# Editing a nanobody against the glycine cleavage system H protein

The starting design was a 123-residue nanobody modelled against the glycine cleavage system H protein of Chromobacterium violaceum. All structures and binding effects described here come from computation, not measurement.

Target sequence: MSNIPAELKYVDSHEWLRLEADGSVTVGITAHAQELLGDIVFVELPKVGASLAKDEQAGVVESVKAASDVYCPIAGEVLAVNEELEGEPELANSDPYGDGWFFKIKPANAADLNGLMDAAAYAKEIGA

Starting nanobody, numbered sequentially along the chain: QVQLVESGGGLVQAGGSLRLSCAASESISSLHRIGWFRQAPGPEREFVATIRIRDGKLYYRNSVKGRFTISRDNAKNTVYLQMNNMKPEDTAVYYCAAIVFTDIILGELEYYWGQGTQVTVSS

A model of the two together, with the target as the first chain:
């Protein structure tokens, strides 16, 4: 059963975004995305310091069934990546909204989050 | 349809070393990835180390970084796992896996597995 936290923003490519208290934005893949992928065995994360455009490919997630691109839905600069996820990629399956986070950005414009789906819109998008 | 044969498993004392080999029936140069997974009694298989063939990039599970080294010999179509400073928690059946794209546009993959080789680390 997919979990869709109410406080996050979402996109149709199945990334979630959390605005943090310090103004940074954390990005990961949804519970729905990891259900579709199955067991995750590899992730490729962006380089810290990279500037990403809206919807630019930021990385790759690879399961036993498929490899998929991970996108950065809003423009920003990469502040941090989840190095624990690289060495324990199943965290994206077991804790997609917590320890399974992918990368963190400084958004070019935090208001860009307002154009993204809320939890209700995302639930409708995936047919929940 | 690639076939994989693991060898080199056995019993080793804690702190010891062991080297696994995986011989592939076909050239490994066309694979997406080749590497090692392991399974202890109970839970599902876990990633240990892989090589992305296209660029040779190496990937390791956090619990084995600095102790295990994956390498390959293209002339022999063989992949190795050198396991140093072994610990009881490394005890598992180790499987060689070859991963190929079945549809590169859709990103679809298929795994080919060996039969596995037992590694037991005693105190």
């Amino acid at each position: 059963m997919s979990n869709i936290p109410a406080e996050l923003k979402y996109v149709d490519s199945h990334e979630w975004l959390r605005l943090e208290a310090d103004g940074s934005v954390t990005v990961g893949i949804t519970a729905h995305a990891q259900e579709l992928l199955g067991d995750i065995v590899f992730v490729e994360l962006p380089k810290v310091g990279a500037s990403l455009a809206k919807d630019e490919q930021a990385g790759v997630v690879e399961s036993v069934k498929a490899a998929s691109d991970v996108y950065c839905p809003i423009a920003g600069e990469v502040l941090a990546v989840n190095e624990e996820l690289e060495g324990e990629p199943e965290l994206a399956n077991s804790d997609p909204y917590g320890d399974g986070w992918f990368f963190k950005i400084k958004p070019a414009n935090a208001a860009d989050l307002n154009g993204l789906m809320d939890a209700a819109a995302y639930a409708k998008e995936i047919g929940a | 349809q690639v076939q994989l044969v693991e060898s080199g498993g056995g019993l080793v004392q804690a702190g010891g070393s062991l080297r696994l080999s995986c011989a592939a029936s076909e050239s490994i140069s066309s694979l997406h990835r080749i590497g090692w997974f392991r399974q202890a009694p109970g839970p599902e298989r876990e990633f240990v180390a892989t090589i992305r063939i296209r660029d040779g990039k190496l990937y390791y599970r956090n619990s084995v970084k600095g102790r295990f080294t994956i390498s390959r010999d293209n002339a022999k179509n063989t992949v190795y796992l050198q396991m140093n400073n072994m610990k009881p928690e490394d005890t598992a059946v180790y499987y060689c896996a070859a991963i190929v794209f079945t549809d590169i546009i859709l990103g679809e993959l298929e795994y080919y597995w060996g039969q596995g080789t037992q590694v037991t680390v005693s105190s």

The nanobody lay across an acidic face of the target, using both its loops and its framework. In CDR1, His32 and Arg33 met target Glu62, while Arg52 in CDR2 paired with target Glu44. CDR3 ran along the target's Val64 to Ala67 stretch, making backbone hydrogen bonds there.

From the framework, Phe37 rested on target Val41, and Phe47, Arg61 and Asn62 engaged the largely helical region from Glu84 to Glu90. The nanobody's own Glu44 and Glu46 sat near like charges, target Asp39 and Glu90 respectively.

Each candidate was made by editing the incumbent, the best design up to that point, and was compared with it.

## 1. Thr102 to Val and Gly107 to Arg

Both edits fell in CDR3. Thr102 had no steady contact with the target, and Gly107 made a backbone hydrogen bond to target Ala67.

This candidate was predicted to bind more tightly and became the incumbent. Arg107 kept the backbone bond, packed against Ala67 and added a salt bridge to target Asp69, while Val102 stayed out of contact. The arginine is the likelier contributor, although the edits were not tested separately.

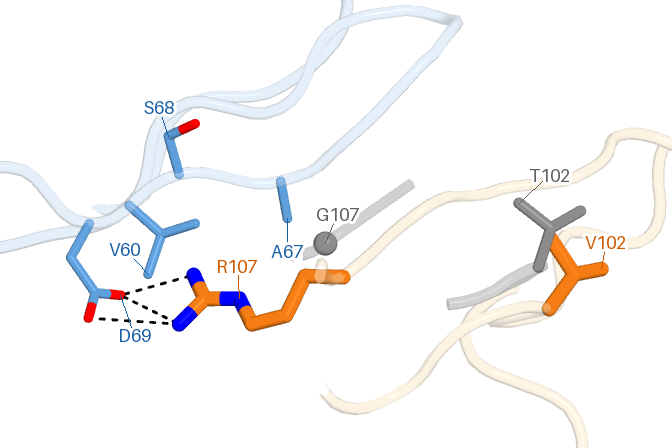
Gly107 to Arg and Thr102 to Val near target Val60, Ala67, Ser68 and Asp69, with old side chains in gray, new ones in orange and target residues in blue. Each close-up shows one of several predicted models, with close polar atoms joined by dashes; some don't hold up in repeat predictions, and the text doesn't count them.

## 2. Ile104 to Ser and Arg107 to Lys

Ile104, in CDR3, made no lasting target contact, whereas Arg107 engaged target Ala67 and Asp69.

Predicted binding was about the same, so the incumbent stayed. Ser104 remained clear of the target, and Lys107 only brushed target Lys65, Ala66 and Ala67. The contacts do not explain why losing the salt bridge and backbone bond cost so little. Perhaps a flexible positive side chain suffices near this acidic surface, or the serine compensated.

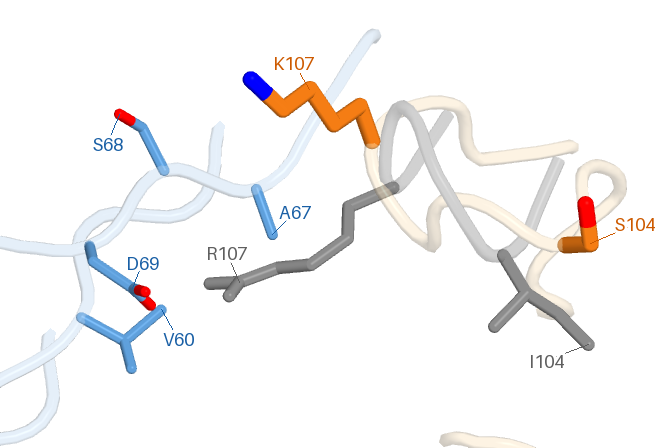
Arg107 to Lys and Ile104 to Ser, with target Ala67, Ser68 and Asp69.

## 3. Arg107 to Ile

Here a branched hydrophobic residue replaced the arginine that bonded to target Ala67 and paired with Asp69.

The candidate was predicted to bind much more weakly and was dropped. Ile107 merely grazed target Ala66 and Ala67, and framework Phe47 lost its packing on target Gly87. Lysine had given up the same local bonds without this penalty, so the trouble may have been the missing charge, or branching close to the backbone.

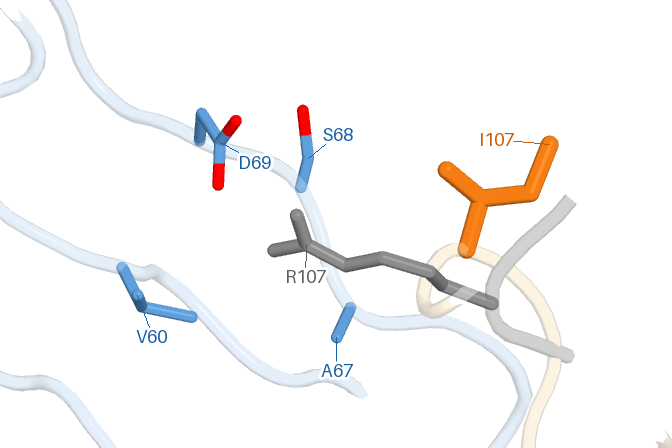
Arg107 to Ile, with target Val60, Ala67 and Asp69.

## 4. Leu106 to Tyr and Leu109 to Lys

Of these CDR3 leucines, Leu106 only skimmed target Ala67. Leu109 packed against target Glu62, Lys65 and Ala66 and made a backbone hydrogen bond to Lys65.

Far weaker binding was predicted, and the incumbent stood. The candidate could not be placed reliably on the target, leaving no new contacts to read. Putting a charge into a packing site beside target Lys65 is a plausible cause, but the tyrosine may share the blame.

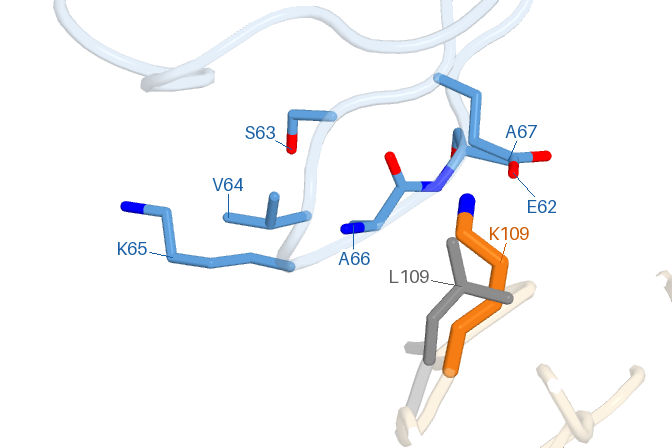
Leu109 to Lys, overlaid on the incumbent's pose beside target Glu62, Lys65 and Ala66.

## 5. Tyr111 to Lys

Tyr111, late in CDR3, laid its ring against Val64 in a target loop.

With lysine there, the nanobody was predicted to bind much more weakly, and the edit was discarded. No trustworthy pose emerged. A flexible, charged chain is probably a poor substitute for a flat ring covering a valine.

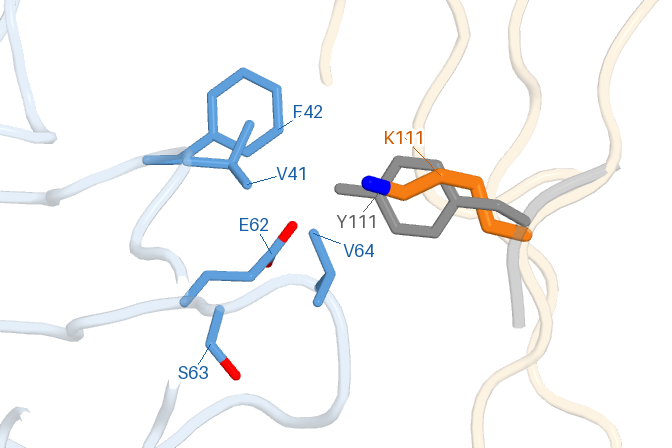
Tyr111 to Lys, overlaid on the incumbent's pose near target Val41, Phe42 and Val64.

## 6. Arg33 to Gly and Tyr111 to His

Arg33 in CDR1 packed on target Phe42 and Glu62 and formed a salt bridge with the latter. Tyr111 covered target Val64.

The pair was predicted to bind far more weakly and was not kept. Its position on the target was uncertain. Glycine removes both the charge and the packing surface of arginine, and histidine offers a smaller, more polar ring than tyrosine, so either edit could have been responsible.

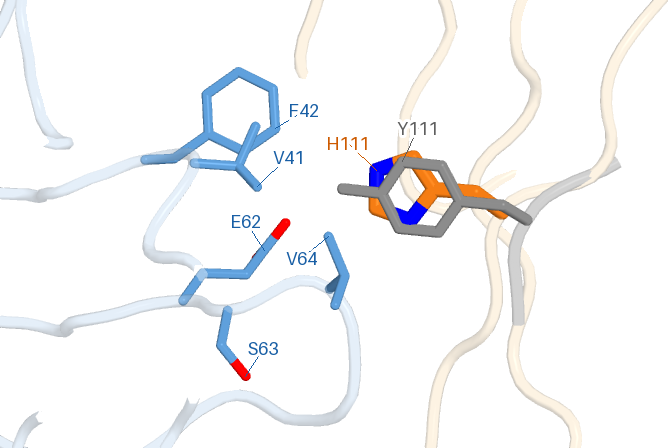
Tyr111 to His, overlaid on the incumbent's pose near target Phe42, Glu62 and Val64.

## 7. Arg33 to Leu

This edit put a purely hydrophobic side chain where Arg33 had touched target Phe42 and paired with Glu62.

Much weaker binding was predicted, with no dependable pose, and the incumbent remained. As a lone edit, it showed that position 33 mattered in its own right. Leucine could in principle pack on a phenylalanine, so the missing ingredient was probably arginine's charge and reach toward the glutamate.

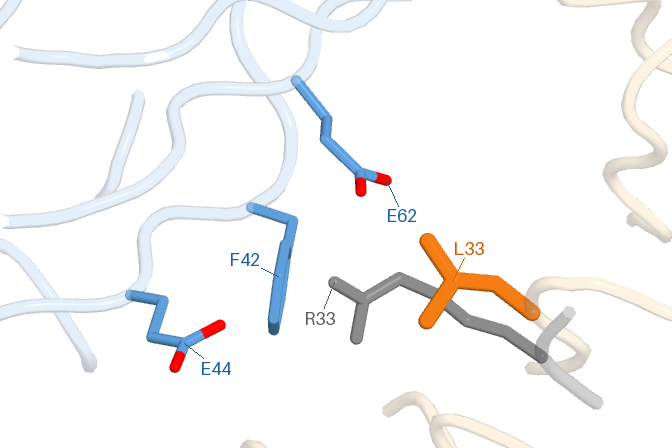
Arg33 to Leu, with target Phe42, Glu44 and Glu62.

## 8. Arg33 to Ile and Arg107 to Tyr

These arginines formed salt bridges in different parts of the interface, Arg33 with target Glu62 and Arg107 with target Asp69.

The candidate was set aside, as it was predicted to bind far more weakly. It had no convincing placement. Removing positive charge opposite an acidic surface is the likely reason, but since leucine at 33 had been damaging alone, little can be concluded about Tyr107.

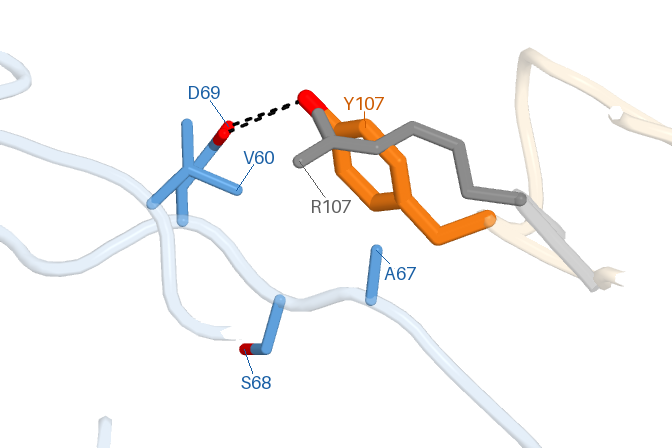
Arg107 to Tyr, with target Ala67, Ser68 and Asp69.

## 9. Thr50 to Val and Ile104 to Leu

Thr50 in CDR2 packed against Phe42 on a target strand. Ile104 in CDR3 had no regular partner on the target.

Tighter binding was predicted, and both edits passed into the new incumbent. Val50 still packed on Phe42, and Leu104 remained out of contact. Elsewhere in CDR2, Arg54 gained a salt bridge to target Glu44 and Lys57 gained one to target Glu86, while Arg33 lost its packing on Glu62.

Valine has nearly threonine's shape, with a methyl in place of the hydroxyl, which should suit an aromatic neighbor. That may have helped CDR2 settle, although neither edit was isolated.

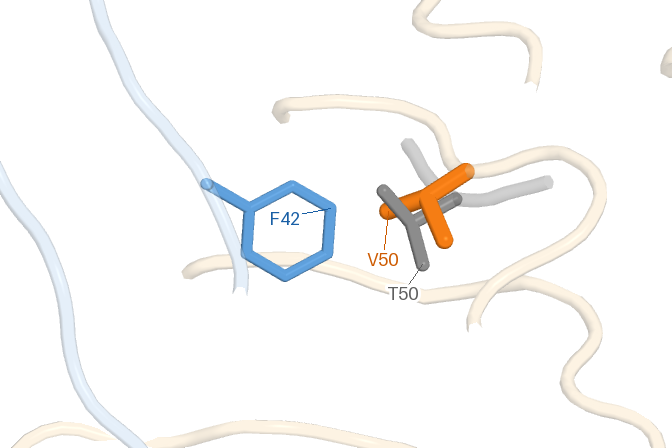
Thr50 to Val, with target Phe42.

## 10. His32 to Gln and Arg52 to Ser

His32 in CDR1 hydrogen-bonded to target Glu62. Arg52 in CDR2 lay against target Glu44 and formed a salt bridge with it.

This combination was predicted to bind much more weakly and went no further. Neither new residue held a steady target contact. The nanobody's Phe37 and Ile99 also came away from target Phe42, and Leu109 shifted its packing from Lys65 to Ala67. Releasing the glutamates probably loosened the neighboring hydrophobic contacts, though each edit's share is unknown.

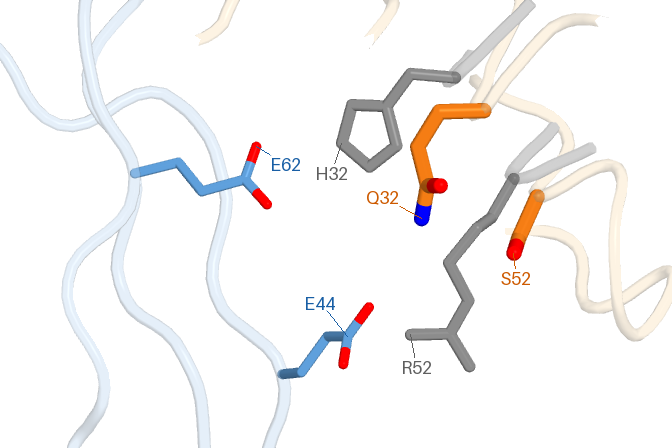
Arg52 to Ser and His32 to Gln, with target Glu44 and Glu62.

## 11. Leu109 to Trp

Leu109 fitted against target Glu62, Lys65 and Ala66, with its backbone bonded to Lys65.

Tryptophan gave a candidate predicted to bind far more weakly, and the leucine was retained. No reliable pose was found. The large, rigid indole may not fit where the two backbones approach so closely, suggesting that hydrophobicity alone was not enough.

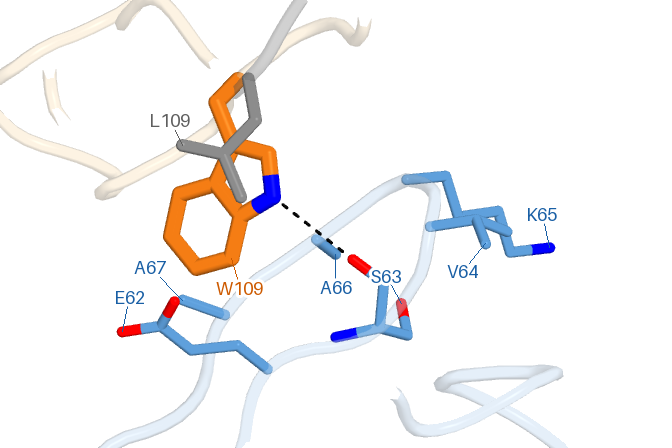
Leu109 to Trp, with target Glu62, Lys65 and Ala66.

## 12. Lys57 to Val and Tyr59 to Phe

In CDR2, Lys57 formed a salt bridge with target Glu86, and Tyr59 packed on both Phe42 and Glu86.

The prediction was for much weaker binding, so the incumbent held. Val57 lost steady contact with the target, whereas Phe59 kept the tyrosine's packing partners. That points to the lost salt bridge, without excluding a role for the tyrosine hydroxyl.

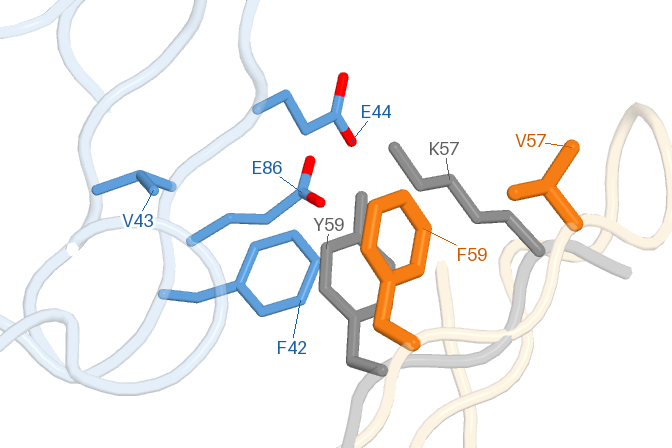
Tyr59 to Phe and Lys57 to Val, with target Phe42, Glu44 and Glu86.

## 13. Tyr111 to Trp

This edit enlarged the CDR3 ring that rested on target Val64.

The candidate was predicted to bind far more weakly and was not carried forward. Yet Trp111 kept the Val64 packing, reached target Val41 and hydrogen-bonded to the Val64 backbone. The only visible loss was the packing of nanobody Ile99 on target Phe42. The bigger ring may have displaced its neighbors, but the contacts hardly explain so large a drop.

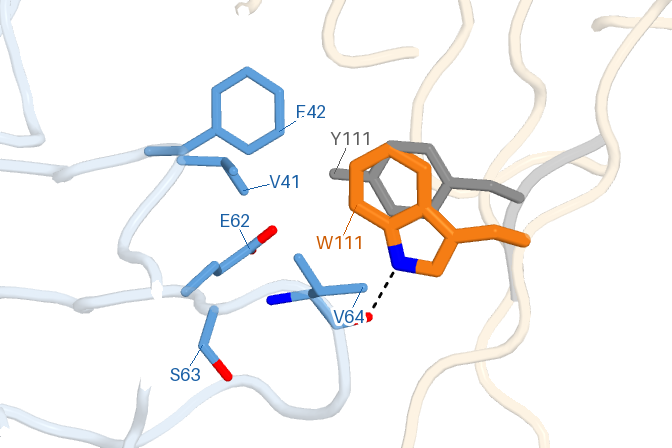
Tyr111 to Trp, with target Val41, Phe42 and Val64.

## 14. Arg52 to Lys

Arg52 packed on target Glu44 and formed a salt bridge with it, as part of a CDR2 loop whose Arg54 paired with the same glutamate.

The lysine version was predicted to bind more tightly and took over as incumbent. Lys52 preserved both the packing and the salt bridge, while Arg54 lost its pairing. The gain is not obvious from the contacts. A slimmer positive side chain may have fitted better among the basic residues around target Glu44.

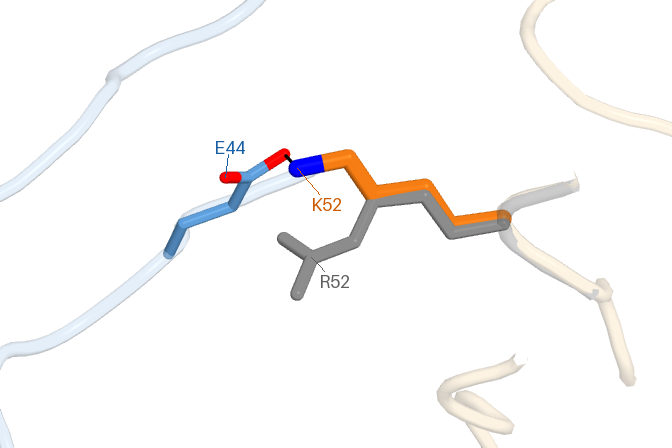
Arg52 to Lys, with target Glu44.

## 15. Arg33 to Tyr and Leu109 to Phe

In this incumbent, Arg33 packed on target Phe42 and bridged to both Glu44 and Glu62. Leu109 still sat against target Glu62, Lys65 and Ala66.

The candidate was predicted to bind much more weakly, leaving the incumbent in place. It lacked a credible pose. Lost charge at 33 and added bulk at 109 would both fit the earlier results, but their effects could not be separated.

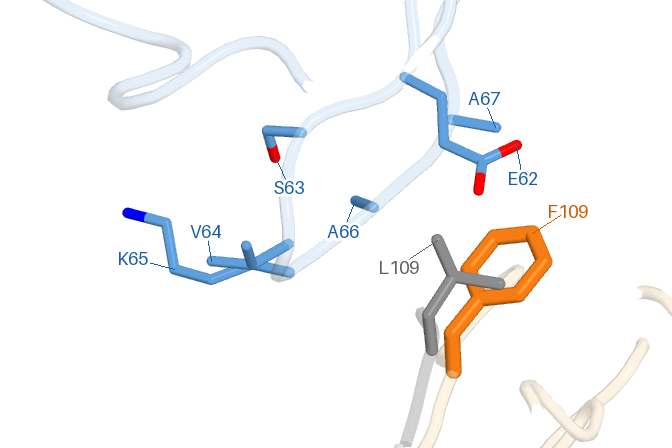
Leu109 to Phe, overlaid on the incumbent's pose beside target Glu62, Lys65 and Ala66.

## The resulting design

The best design overall was candidate 14, carrying Thr50 to Val, Arg52 to Lys, Thr102 to Val, Ile104 to Leu and Gly107 to Arg. It had a confidently modelled interface and was predicted to bind far more tightly than the starting nanobody.

Final sequence: QVQLVESGGGLVQAGGSLRLSCAASESISSLHRIGWFRQAPGPEREFVAVIKIRDGKLYYRNSVKGRFTISRDNAKNTVYLQMNNMKPEDTAVYYCAAIVFVDLILRELEYYWGQGTQVTVSS

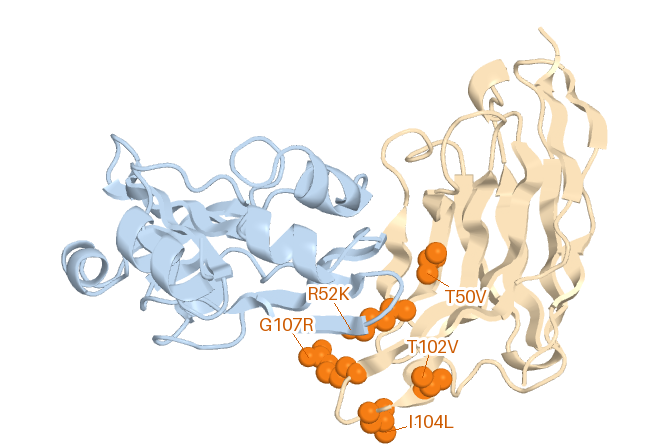
The whole final complex, with the target in pale blue, the nanobody in pale orange and the side chains that differ from the start as orange spheres.

## What this target wants from a binder

The predictions favor positive side chains facing the target's carboxylates. On the nanobody, that means arginine at 33 for Glu44 and Glu62, lysine over arginine at 52 for Glu44, and probably lysine at 57 for Glu86. Position 107 suits arginine, which reaches Asp69, with lysine apparently tolerated.

Between these charges, they favor closely fitted hydrophobic contacts. Target Phe42 is surrounded by the nanobody's Phe37, Phe47, Val50 and Ile99, along with Arg33. In CDR3, Leu109 suits the site beside target Lys65, and Tyr111 suits Val64. His32, Arg61 and Asn62 supply polar contacts, though none was edited alone, and positions 102 and 104 make no steady contact.

The predictions argue against neutralizing the basic positions, and against putting charge or larger rings at 109 and 111, even when a bigger side chain appears to touch more of the target.